Substitutions in a nanobody against a Roseobacter Roadblock/LAMTOR2 domain-containing protein

Target sequence: MSVKDRLDGFRTRFAGCKAVAFADLSTGMVLSSSTREKTTQEHLDALCQKATVSLNGDDATRVAAAFSTSRCMPQTAVLFDRTQQYCFVRSAHDNKEALCILCDSDAPVTDIMAAAVQVLDAIGMEV

Starting nanobody: EVQLVESGGGLVEAGGSLRLSCVASGLTLSIRDMAWFRQVPGQEREFVSHIGKSGSDPYYADSVKGRFTISRDNAKNAMYLQMNELKPDDTAVYYCAATSRFSLFIDTKESFQFWGQGTQVTVSS

A model of the two together, with the target as the first chain:
Amino acid sequence: MSVKDRLDGFRTRFAGCKAVAFADLSTGMVLSSSTREKTTQEHLDALCQKATVSLNGDDATRVAAAFSTSRCMPQTAVLFDRTQQYCFVRSAHDNKEALCILCDSDAPVTDIMAAAVQVLDAIGMEV
Amino acid sequence: EVQLVESGGGLVEAGGSLRLSCVASGLTLSIRDMAWFRQVPGQEREFVSHIGKSGSDPYYADSVKGRFTISRDNAKNAMYLQMNELKPDDTAVYYCAATSRFSLFIDTKESFQFWGQGTQVTVSS
Repeated sequence: MSVKDRLDGFRTRFAGCKAVAFADLSTGMVLSSSTREKTTQEHLDALCQKATVSLNGDDATRVAAAFSTSRCMPQTAVLFDRTQQYCFVRSAHDNKEALCILCDSDAPVTDIMAAAVQVLDAIGMEV
Repeated sequence: EVQLVESGGGLVEAGGSLRLSCVASGLTLSIRDMAWFRQVPGQEREFVSHIGKSGSDPYYADSVKGRFTISRDNAKNAMYLQMNELKPDDTAVYYCAATSRFSLFIDTKESFQFWGQGTQVTVSS
């Protein structure tokens, strides 16, 4: 099963999921995505940049340095605006990789994040 | 106060051309995605064209591709739609739209929070 097939299955599982992207946070690039409507690589990369700021930004780095371990780096982040939620979930198998999820403001974020961990685990086990 | 003001609409014969303008006040366009939508009475607004804040990747609905050209001029805080080879089916009220926040989707009306009042385009057969 391809990464794309896994992302398609994830997105369609949750009615409120607008998009899910598998990204390399170190390069700022979306490697694969599934979206409900038309988008562009530029917009997908901008979504990835939000994940990078949230999971690897200066505040995240300061917390990790204070505890002297990489386990202090955030594994998840949730952002809100007026109409949508962003869920970012770091891969347990490769800390440079993450899922970037855009969903409706009333979407079940806890369930979505749990499913995201499962998808990342499945992608990581195939390597 | 935030305003998007469209202009350049009018009556034109089929095969003719029009150029629409959208000028913003109270709103800086250079940091936003912009789009044109159109609406025929009794129908939902239909996507026409999108231009990203970078300006390098304009996108068009299939029905207007090759005939319409979207552009922007950030120094003038403006966006334009050059409409060539107009057809009666292009008759509609044309709306300028802009994003206020990150929007992943480029062709859905829900992605845009700022809207103009519209300008009528009428193409006679």

The site on the Roadblock/LAMTOR2 protein spans a loop (Arg36 to Thr40), the following helix (Glu42 to Lys50) and nearby strand residues, including Tyr86 and Leu102. The binder meets it mainly through CDR3. Numbering is sequential along each chain, not by an antibody scheme. All structures and outcomes here are computed predictions, not laboratory measurements.

Each round substitutes binder residues in the running best, initially the starting nanobody. Substitutions are discarded unless stated otherwise.

Round 1 changes Ser54 to Met, Phe105 to Tyr and Asp107 to Glu. Ser54 grazes target Glu42, Phe105 rests against target Lys18, Arg36 and Glu37, and Asp107 lies near that same glutamate. The substitutions render the binder far less potent in predicted binding. No reliable pose emerges; the larger side chains may crowd the site.

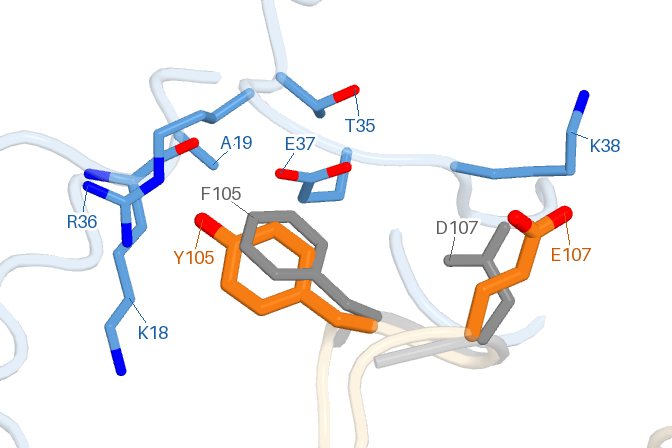
Phe105 to Tyr and Asp107 to Glu on the earlier pose, with old side chains gray, new ones orange and target residues, including Lys18 and Glu37, blue. In every panel, a dashed line is a polar contact in that particular model; the text follows the consensus of the predictions, so the two can differ.

Round 2 changes Phe102 to Leu, Leu104 to Phe and Thr108 to Asn. Phe102 contacts target Ala46, Leu47, Lys50 and Tyr86, Leu104 occupies a pocket of target Thr39, His43, Leu44 and Leu102, and Thr108 touches target Glu37. The variant's predicted affinity is far lower than that of the running best. Its placement is uncertain, but the two hydrophobic positions may not be interchangeable.

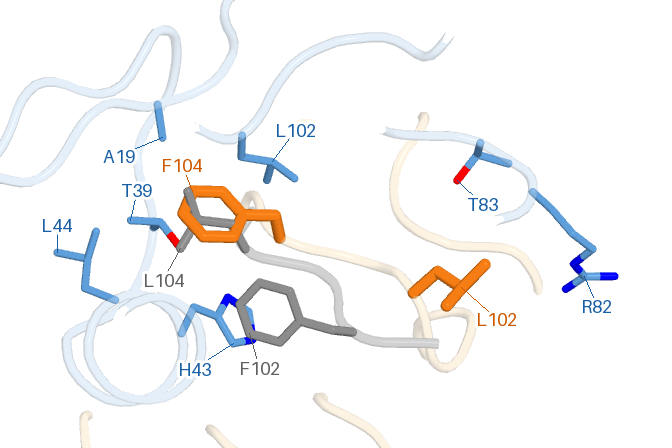
Leu104 to Phe and Phe102 to Leu, with target Thr39, His43, Leu44 and Leu102.

Round 3 changes Arg101 to Gln, Leu104 to Ala and Phe105 to Asn. Arg101 touches target Asp81 and hydrogen-bonds to target Thr83, while the others cover the pocket and adjoining loop. In the prediction, this binder greatly underperforms the running best. No dependable complex results, plausibly because Ala and Asn bury much less nonpolar surface.

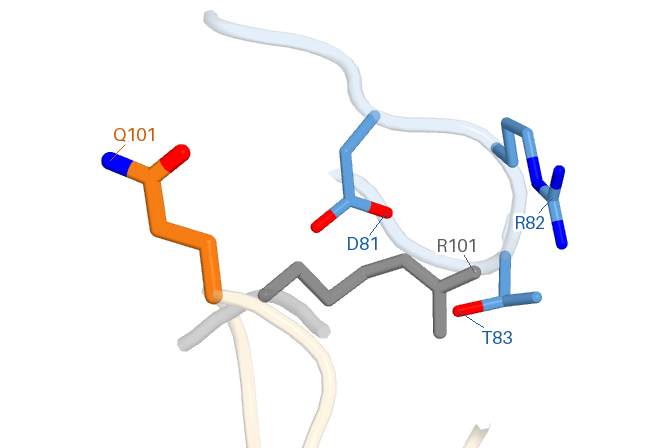
Arg101 to Gln on the earlier pose, with target Asp81, Arg82 and Thr83.

Round 4 changes Tyr59 to Asp, Phe102 to Trp and Phe112 to Tyr. Tyr59 in CDR2 leans on target Lys38, Phe102 lies against the target helix, and Phe112 has no lasting contact. The substitutions are predicted to make the nanobody bind better, and all are carried forward. Asp59 forms a salt bridge with target Lys38, which also gains hydrogen bonds to binder Tyr60 and Asp107. Trp102 extends its packing to target His43, though the backbone hydrogen bond to target Gln84 is lost. Charge pairing and the broader ring may both help, but neither is isolated.

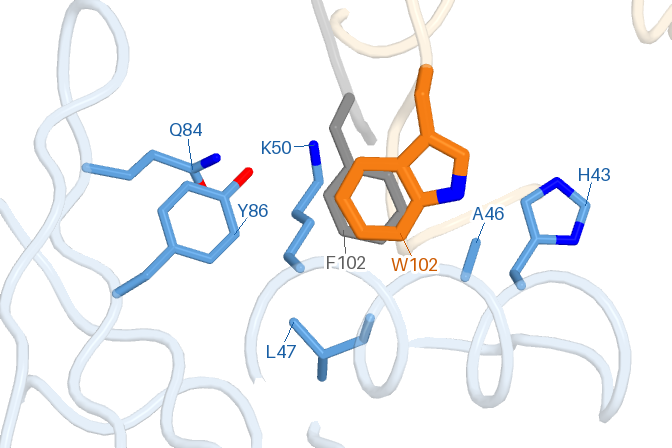
Phe102 to Trp, with target His43, Ala46, Leu47, Lys50, Gln84 and Tyr86.

Round 5 changes Ser100 to Asn, Trp102 to Phe, Ser103 to Gly and Ile106 to Val. The serines make little or no contact, Trp102 covers the helix, and Ile106 touches target Lys38, Thr40 and His43, pairing backbones with the lysine. Predicted affinity goes sharply down, and the pose is unresolved. The starting design accommodates Phe102, so a more flexible loop or reduced packing at 106 may contribute.

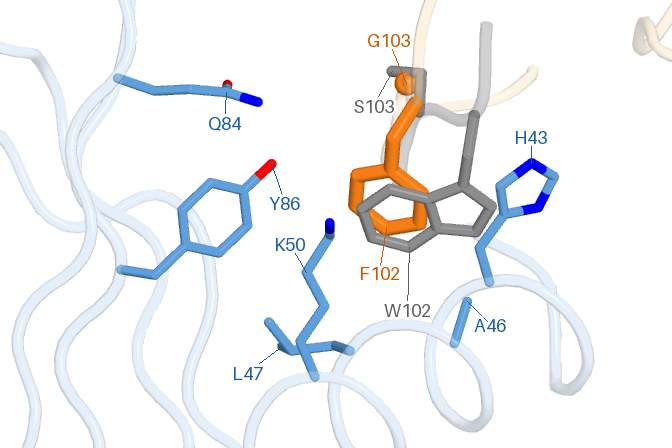
Trp102 to Phe and Ser103 to Gly, with target His43, Leu47 and Tyr86.

Round 6 changes Arg101 to Tyr, Ser103 to Thr and Leu104 to Ile. Arg101 now lacks a stable contact, Ser103 brushes target His43, and Leu104 fills the pocket. In this variant, the modelled hold on the target is much weaker. Tyr101 reaches target Thr83, and Thr103 stays peripheral. Ile104 touches target Ala19 and Leu102 and keeps its backbone hydrogen bond, but no longer packs against target Thr39, His43 or Leu44. Branching nearer the backbone probably fits this pocket poorly.

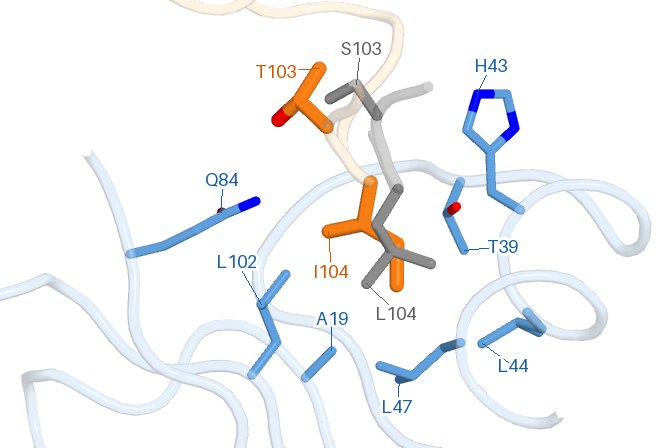
Leu104 to Ile and Ser103 to Thr, with target Ala19, Thr39, His43 and Leu102.

Round 7 changes Trp102 to Phe, Leu104 to Asn and Asp107 to Asn. The first two sit against target His43, and Asp107 hydrogen-bonds to the backbone of target Lys38. The substitutions render the binder far less potent in computed binding. Its contacts cannot be assigned, but burying a polar amide among the pocket's leucines is likely costly.

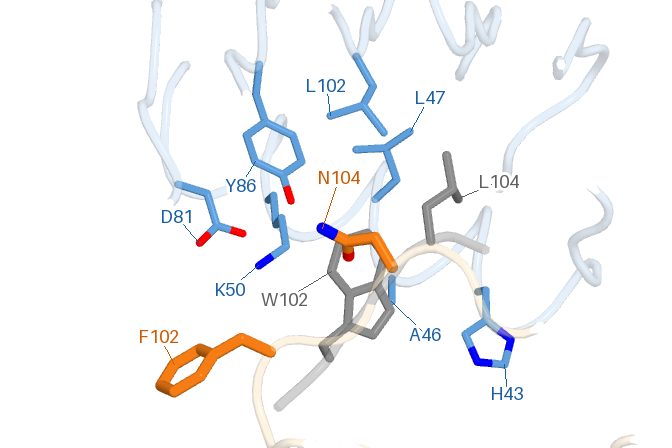
Trp102 to Phe and Leu104 to Asn on the earlier pose, with target His43, Leu47 and Leu102.

Round 8 changes Lys53 to Arg, Asp59 to Thr, Trp102 to Thr and Leu104 to Ile. Lys53 skims target Glu42, Asp59 pairs with target Lys38, and the others supply hydrophobic packing. Compared with the running best, expected affinity is far lower. No clear pose forms, perhaps because the salt bridge and the large ring disappear together.

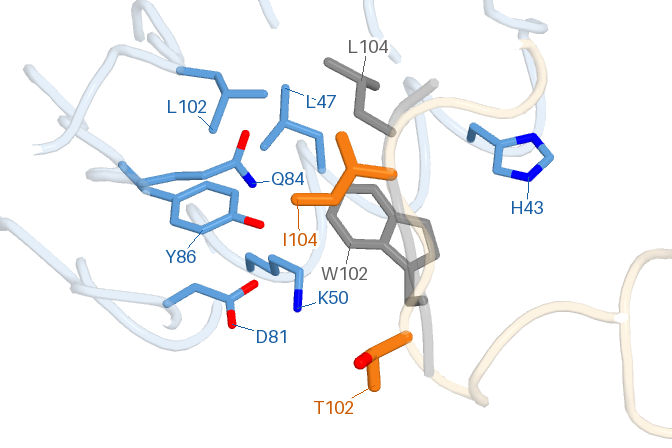
Leu104 to Ile and Trp102 to Thr on the earlier pose, with target His43, Tyr86 and Leu102.

Round 9 changes Arg101 to Asn, Leu104 to Ile and Ile106 to Met. Arg101 has no regular partner, while Leu104 and Ile106 bond through their backbones to target Thr39 and Lys38. This binder is predicted to fall far short of the running best. It finds no convincing placement despite staying hydrophobic at 104 and 106, suggesting that shape matters too.

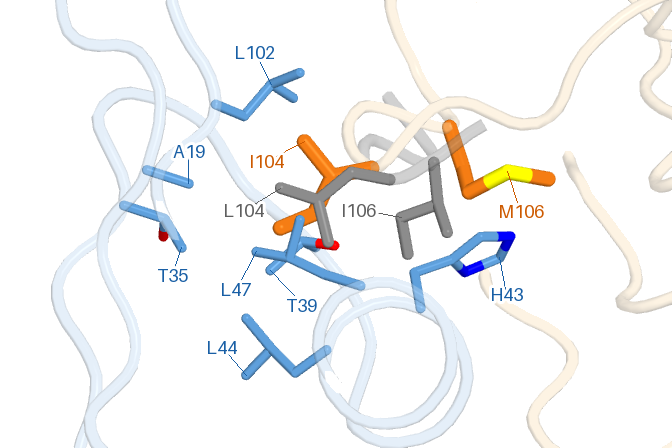
Leu104 to Ile and Ile106 to Met, with target Thr39, His43 and Leu44.

Round 10 changes Asp33 to Leu, Arg101 to Pro, Trp102 to Ala and Leu104 to Ser. Asp33 in CDR1 hydrogen-bonds to target His43, which Trp102 and Leu104 also touch; Arg101 is unengaged. The changes make modelled binding much worse. The pose is indeterminate, probably reflecting lost hydrophobic bulk, and proline may also distort CDR3.

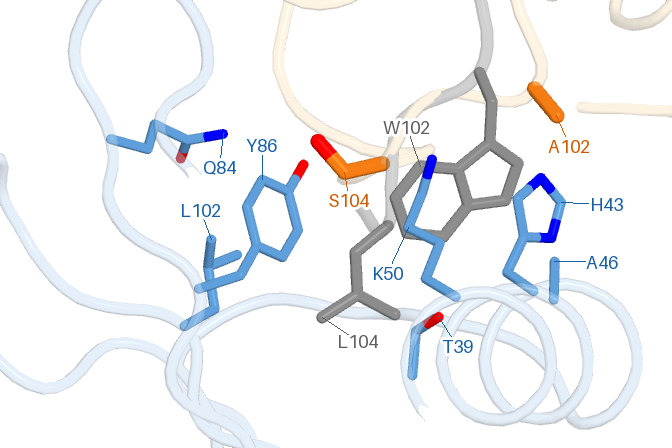
Trp102 to Ala and Leu104 to Ser on the earlier pose, with target Thr39, His43 and Tyr86.

Round 11 changes Asp33 to Glu, Asp59 to Ile, Leu104 to Tyr and Phe105 to Tyr. The aspartates engage target His43 and Lys38, Leu104 sits in the pocket, and Phe105 meets target Lys18 and Glu37. Computed affinity drops steeply. No trustworthy structure results, but Ile59 cannot form a salt bridge and Tyr104 may overfill the pocket.

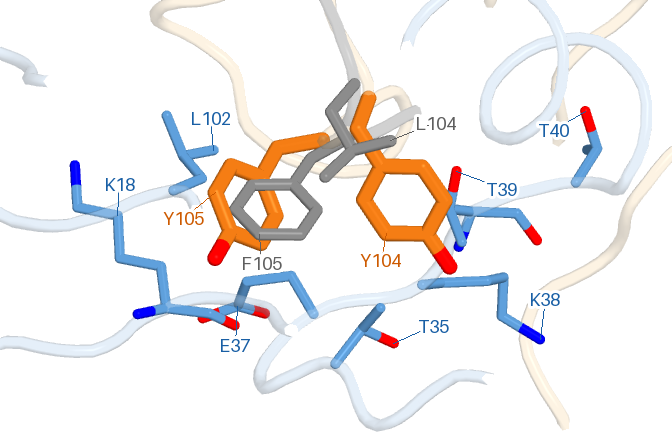
Leu104 to Tyr and Phe105 to Tyr on the earlier pose, with target Lys18, Glu37 and Thr39.

Round 12 changes Arg101 to Trp, Leu104 to Arg and Phe105 to Arg. Arg101 makes no persistent contact, whereas the others lie against the pocket and target loop. The variant's predicted hold on the target is far weaker. It has no settled pose, consistent with the cost of putting charge where nonpolar side chains pack.

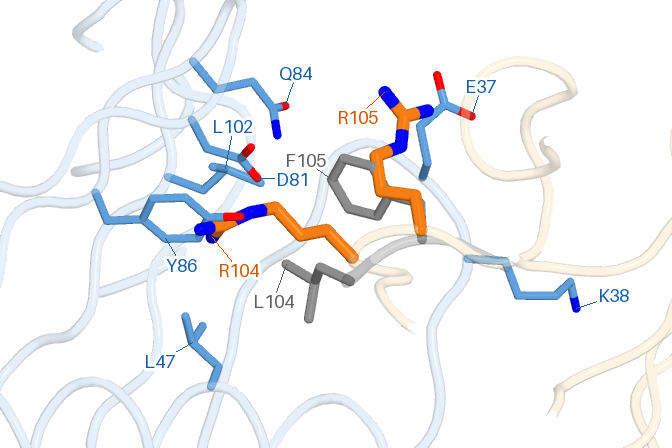
Leu104 to Arg and Phe105 to Arg on the earlier pose, with target Glu37, Leu47 and Leu102.

Round 13 changes Asp33 to Asn, Ser54 to Asp and Leu104 to Phe. Asp33 and Ser54 hydrogen-bond to target His43 and Glu42, respectively, and Leu104 occupies the pocket. The substitutions render the binder much less potent in predicted binding. Both hydrogen bonds vanish. Phe104 touches more of the pocket, adding target Ala19, Thr35 and Leu47, but Trp102 loses target Ala46 and Leu47. The added bulk may displace the tryptophan, and target Glu42 may repel Asp54.

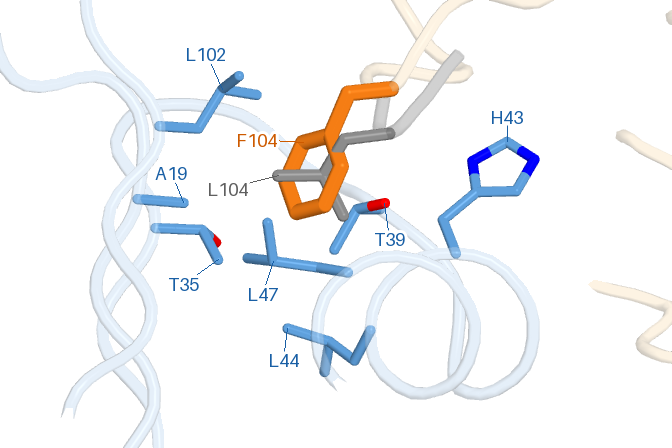
Leu104 to Phe, with target Ala19, Thr35, His43, Leu47 and Leu102.

Round 14 changes Arg101 to Ile, Trp102 to Arg and Ile106 to Thr. Arg101 lacks a firm partner, Trp102 reaches target Leu47 and Lys50, and Ile106 lines the target loop. The variant's modelled affinity is far below that of the running best. Its geometry is uncertain, though arginine probably suits a nonpolar patch beside a lysine poorly.

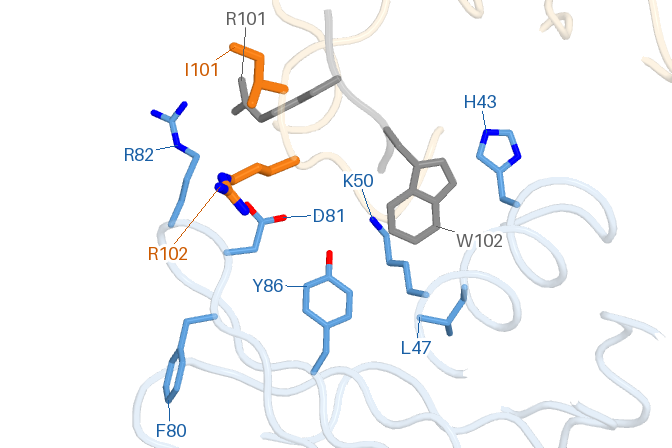
Trp102 to Arg and Arg101 to Ile on the earlier pose, with target Leu47, Lys50 and Arg82.

Round 15 changes Pro58 to Thr, Thr99 to Arg, Ser100 to Val and Ser103 to His. Ser103 lightly touches target His43, and the rest have no consistent contact. This binder outperforms the running best in predicted binding, and all the substitutions are carried forward. Arg99 hydrogen-bonds to target His43, His103 grazes target His43 and Gln84, and Thr58 and Val100 remain unengaged. Binder Asp57 gains a hydrogen bond to target Thr40 while nearing the like-charged target Glu42, and binder Thr108 leaves target Glu37. The new polar contacts around an intact hydrophobic core may explain the gain, though no single substitution can be credited.

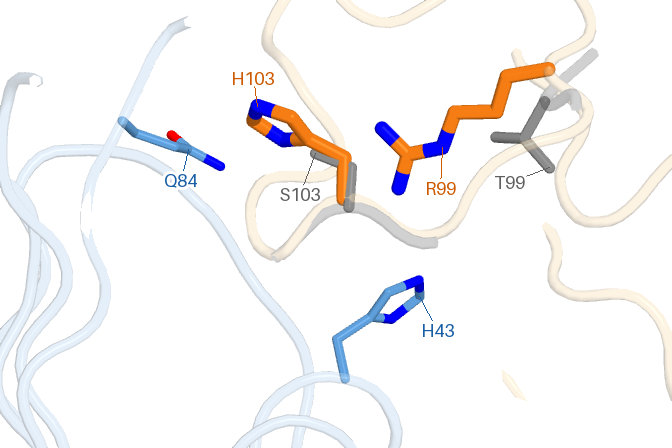
Ser103 to His and Thr99 to Arg, with target His43 and Gln84.

Round 16 changes Asp33 to Ile, Leu104 to Phe and Asp107 to Glu. The aspartates hydrogen-bond to target His43 and Lys38, and Leu104 now also reaches target Leu47. The changes are expected to make the nanobody bind far worse. No reliable arrangement appears; as in round 13, a lost bond at 33 and excess bulk at 104 are plausible causes.

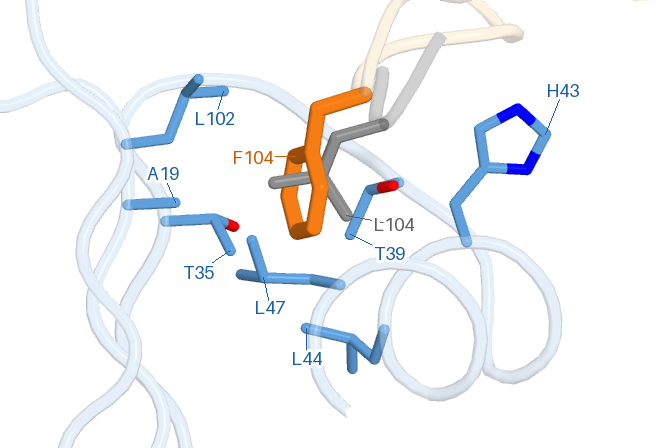
Leu104 to Phe, with target Thr39, His43, Leu44 and Leu47.

Round 17 changes Asp33 to Gly, Trp102 to Arg and Ile106 to Leu. Each original residue contacts target His43, and Ile106 also runs along target Lys38 to Thr40. Predicted affinity falls sharply. The pose is undefined, possibly because polar and hydrophobic contacts around the histidine are disturbed at once.

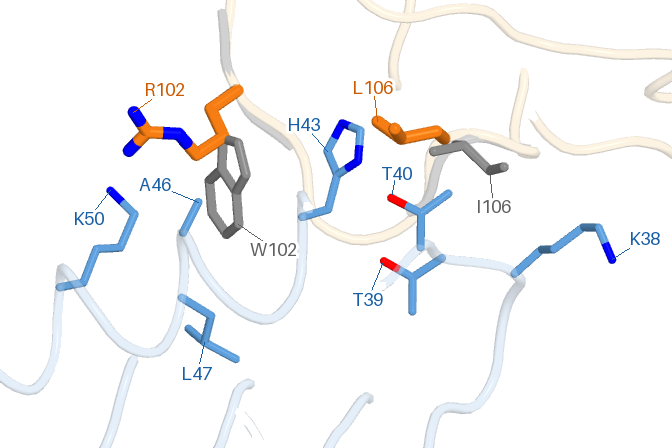
Trp102 to Arg and Ile106 to Leu on the earlier pose, with target Lys38, His43 and Lys50.

The overall best is the round 15 design, which carries Pro58 to Thr, Tyr59 to Asp, Thr99 to Arg, Ser100 to Val, Phe102 to Trp, Ser103 to His and Phe112 to Tyr. It is predicted to bind far better than the starting nanobody, with moderate confidence in the modelled interface.

Final nanobody: EVQLVESGGGLVEAGGSLRLSCVASGLTLSIRDMAWFRQVPGQEREFVSHIGKSGSDTDYADSVKGRFTISRDNAKNAMYLQMNELKPDDTAVYYCAARVRWHLFIDTKESYQFWGQGTQVTVSS

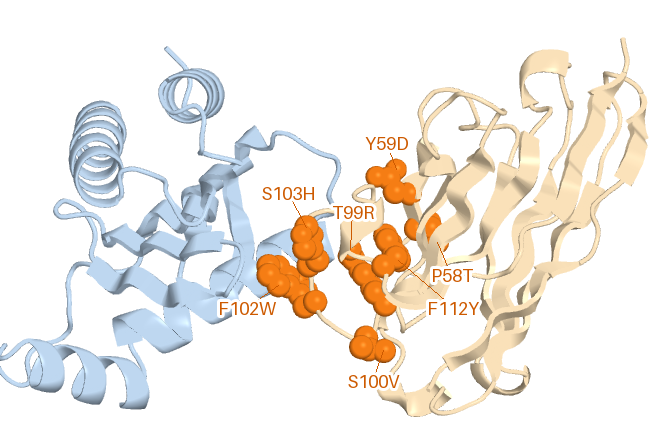
The whole final complex, with the target pale blue, the binder pale orange and side chains that differ from the start as orange spheres.

The predictions favor a binder whose CDR3 carries the interface through closely fitted hydrophobic side chains: a broad aromatic Trp102 against the target helix, Leu104 in the pocket, Phe105 beside target Lys18 and Glu37, and Ile106 along the target loop. Backbone hydrogen bonds from 104 and 106 secure that loop. Around this core, they favor an acidic residue at 59 for target Lys38 and hydrogen-bonding partners for target His43 (Asp33, Asp57 and Arg99), target Thr40 (Asp57) and the target Lys38 backbone (Asp107).

They disfavor small or charged residues at 102, altered size, branching or polarity at 104, and replacement of Asp33, Phe105, Ile106 or Asp107. Because every round combines substitutions, these preferences are inferences. Together they point toward preserving the hydrophobic fit and adding complementary polar contacts at its rim.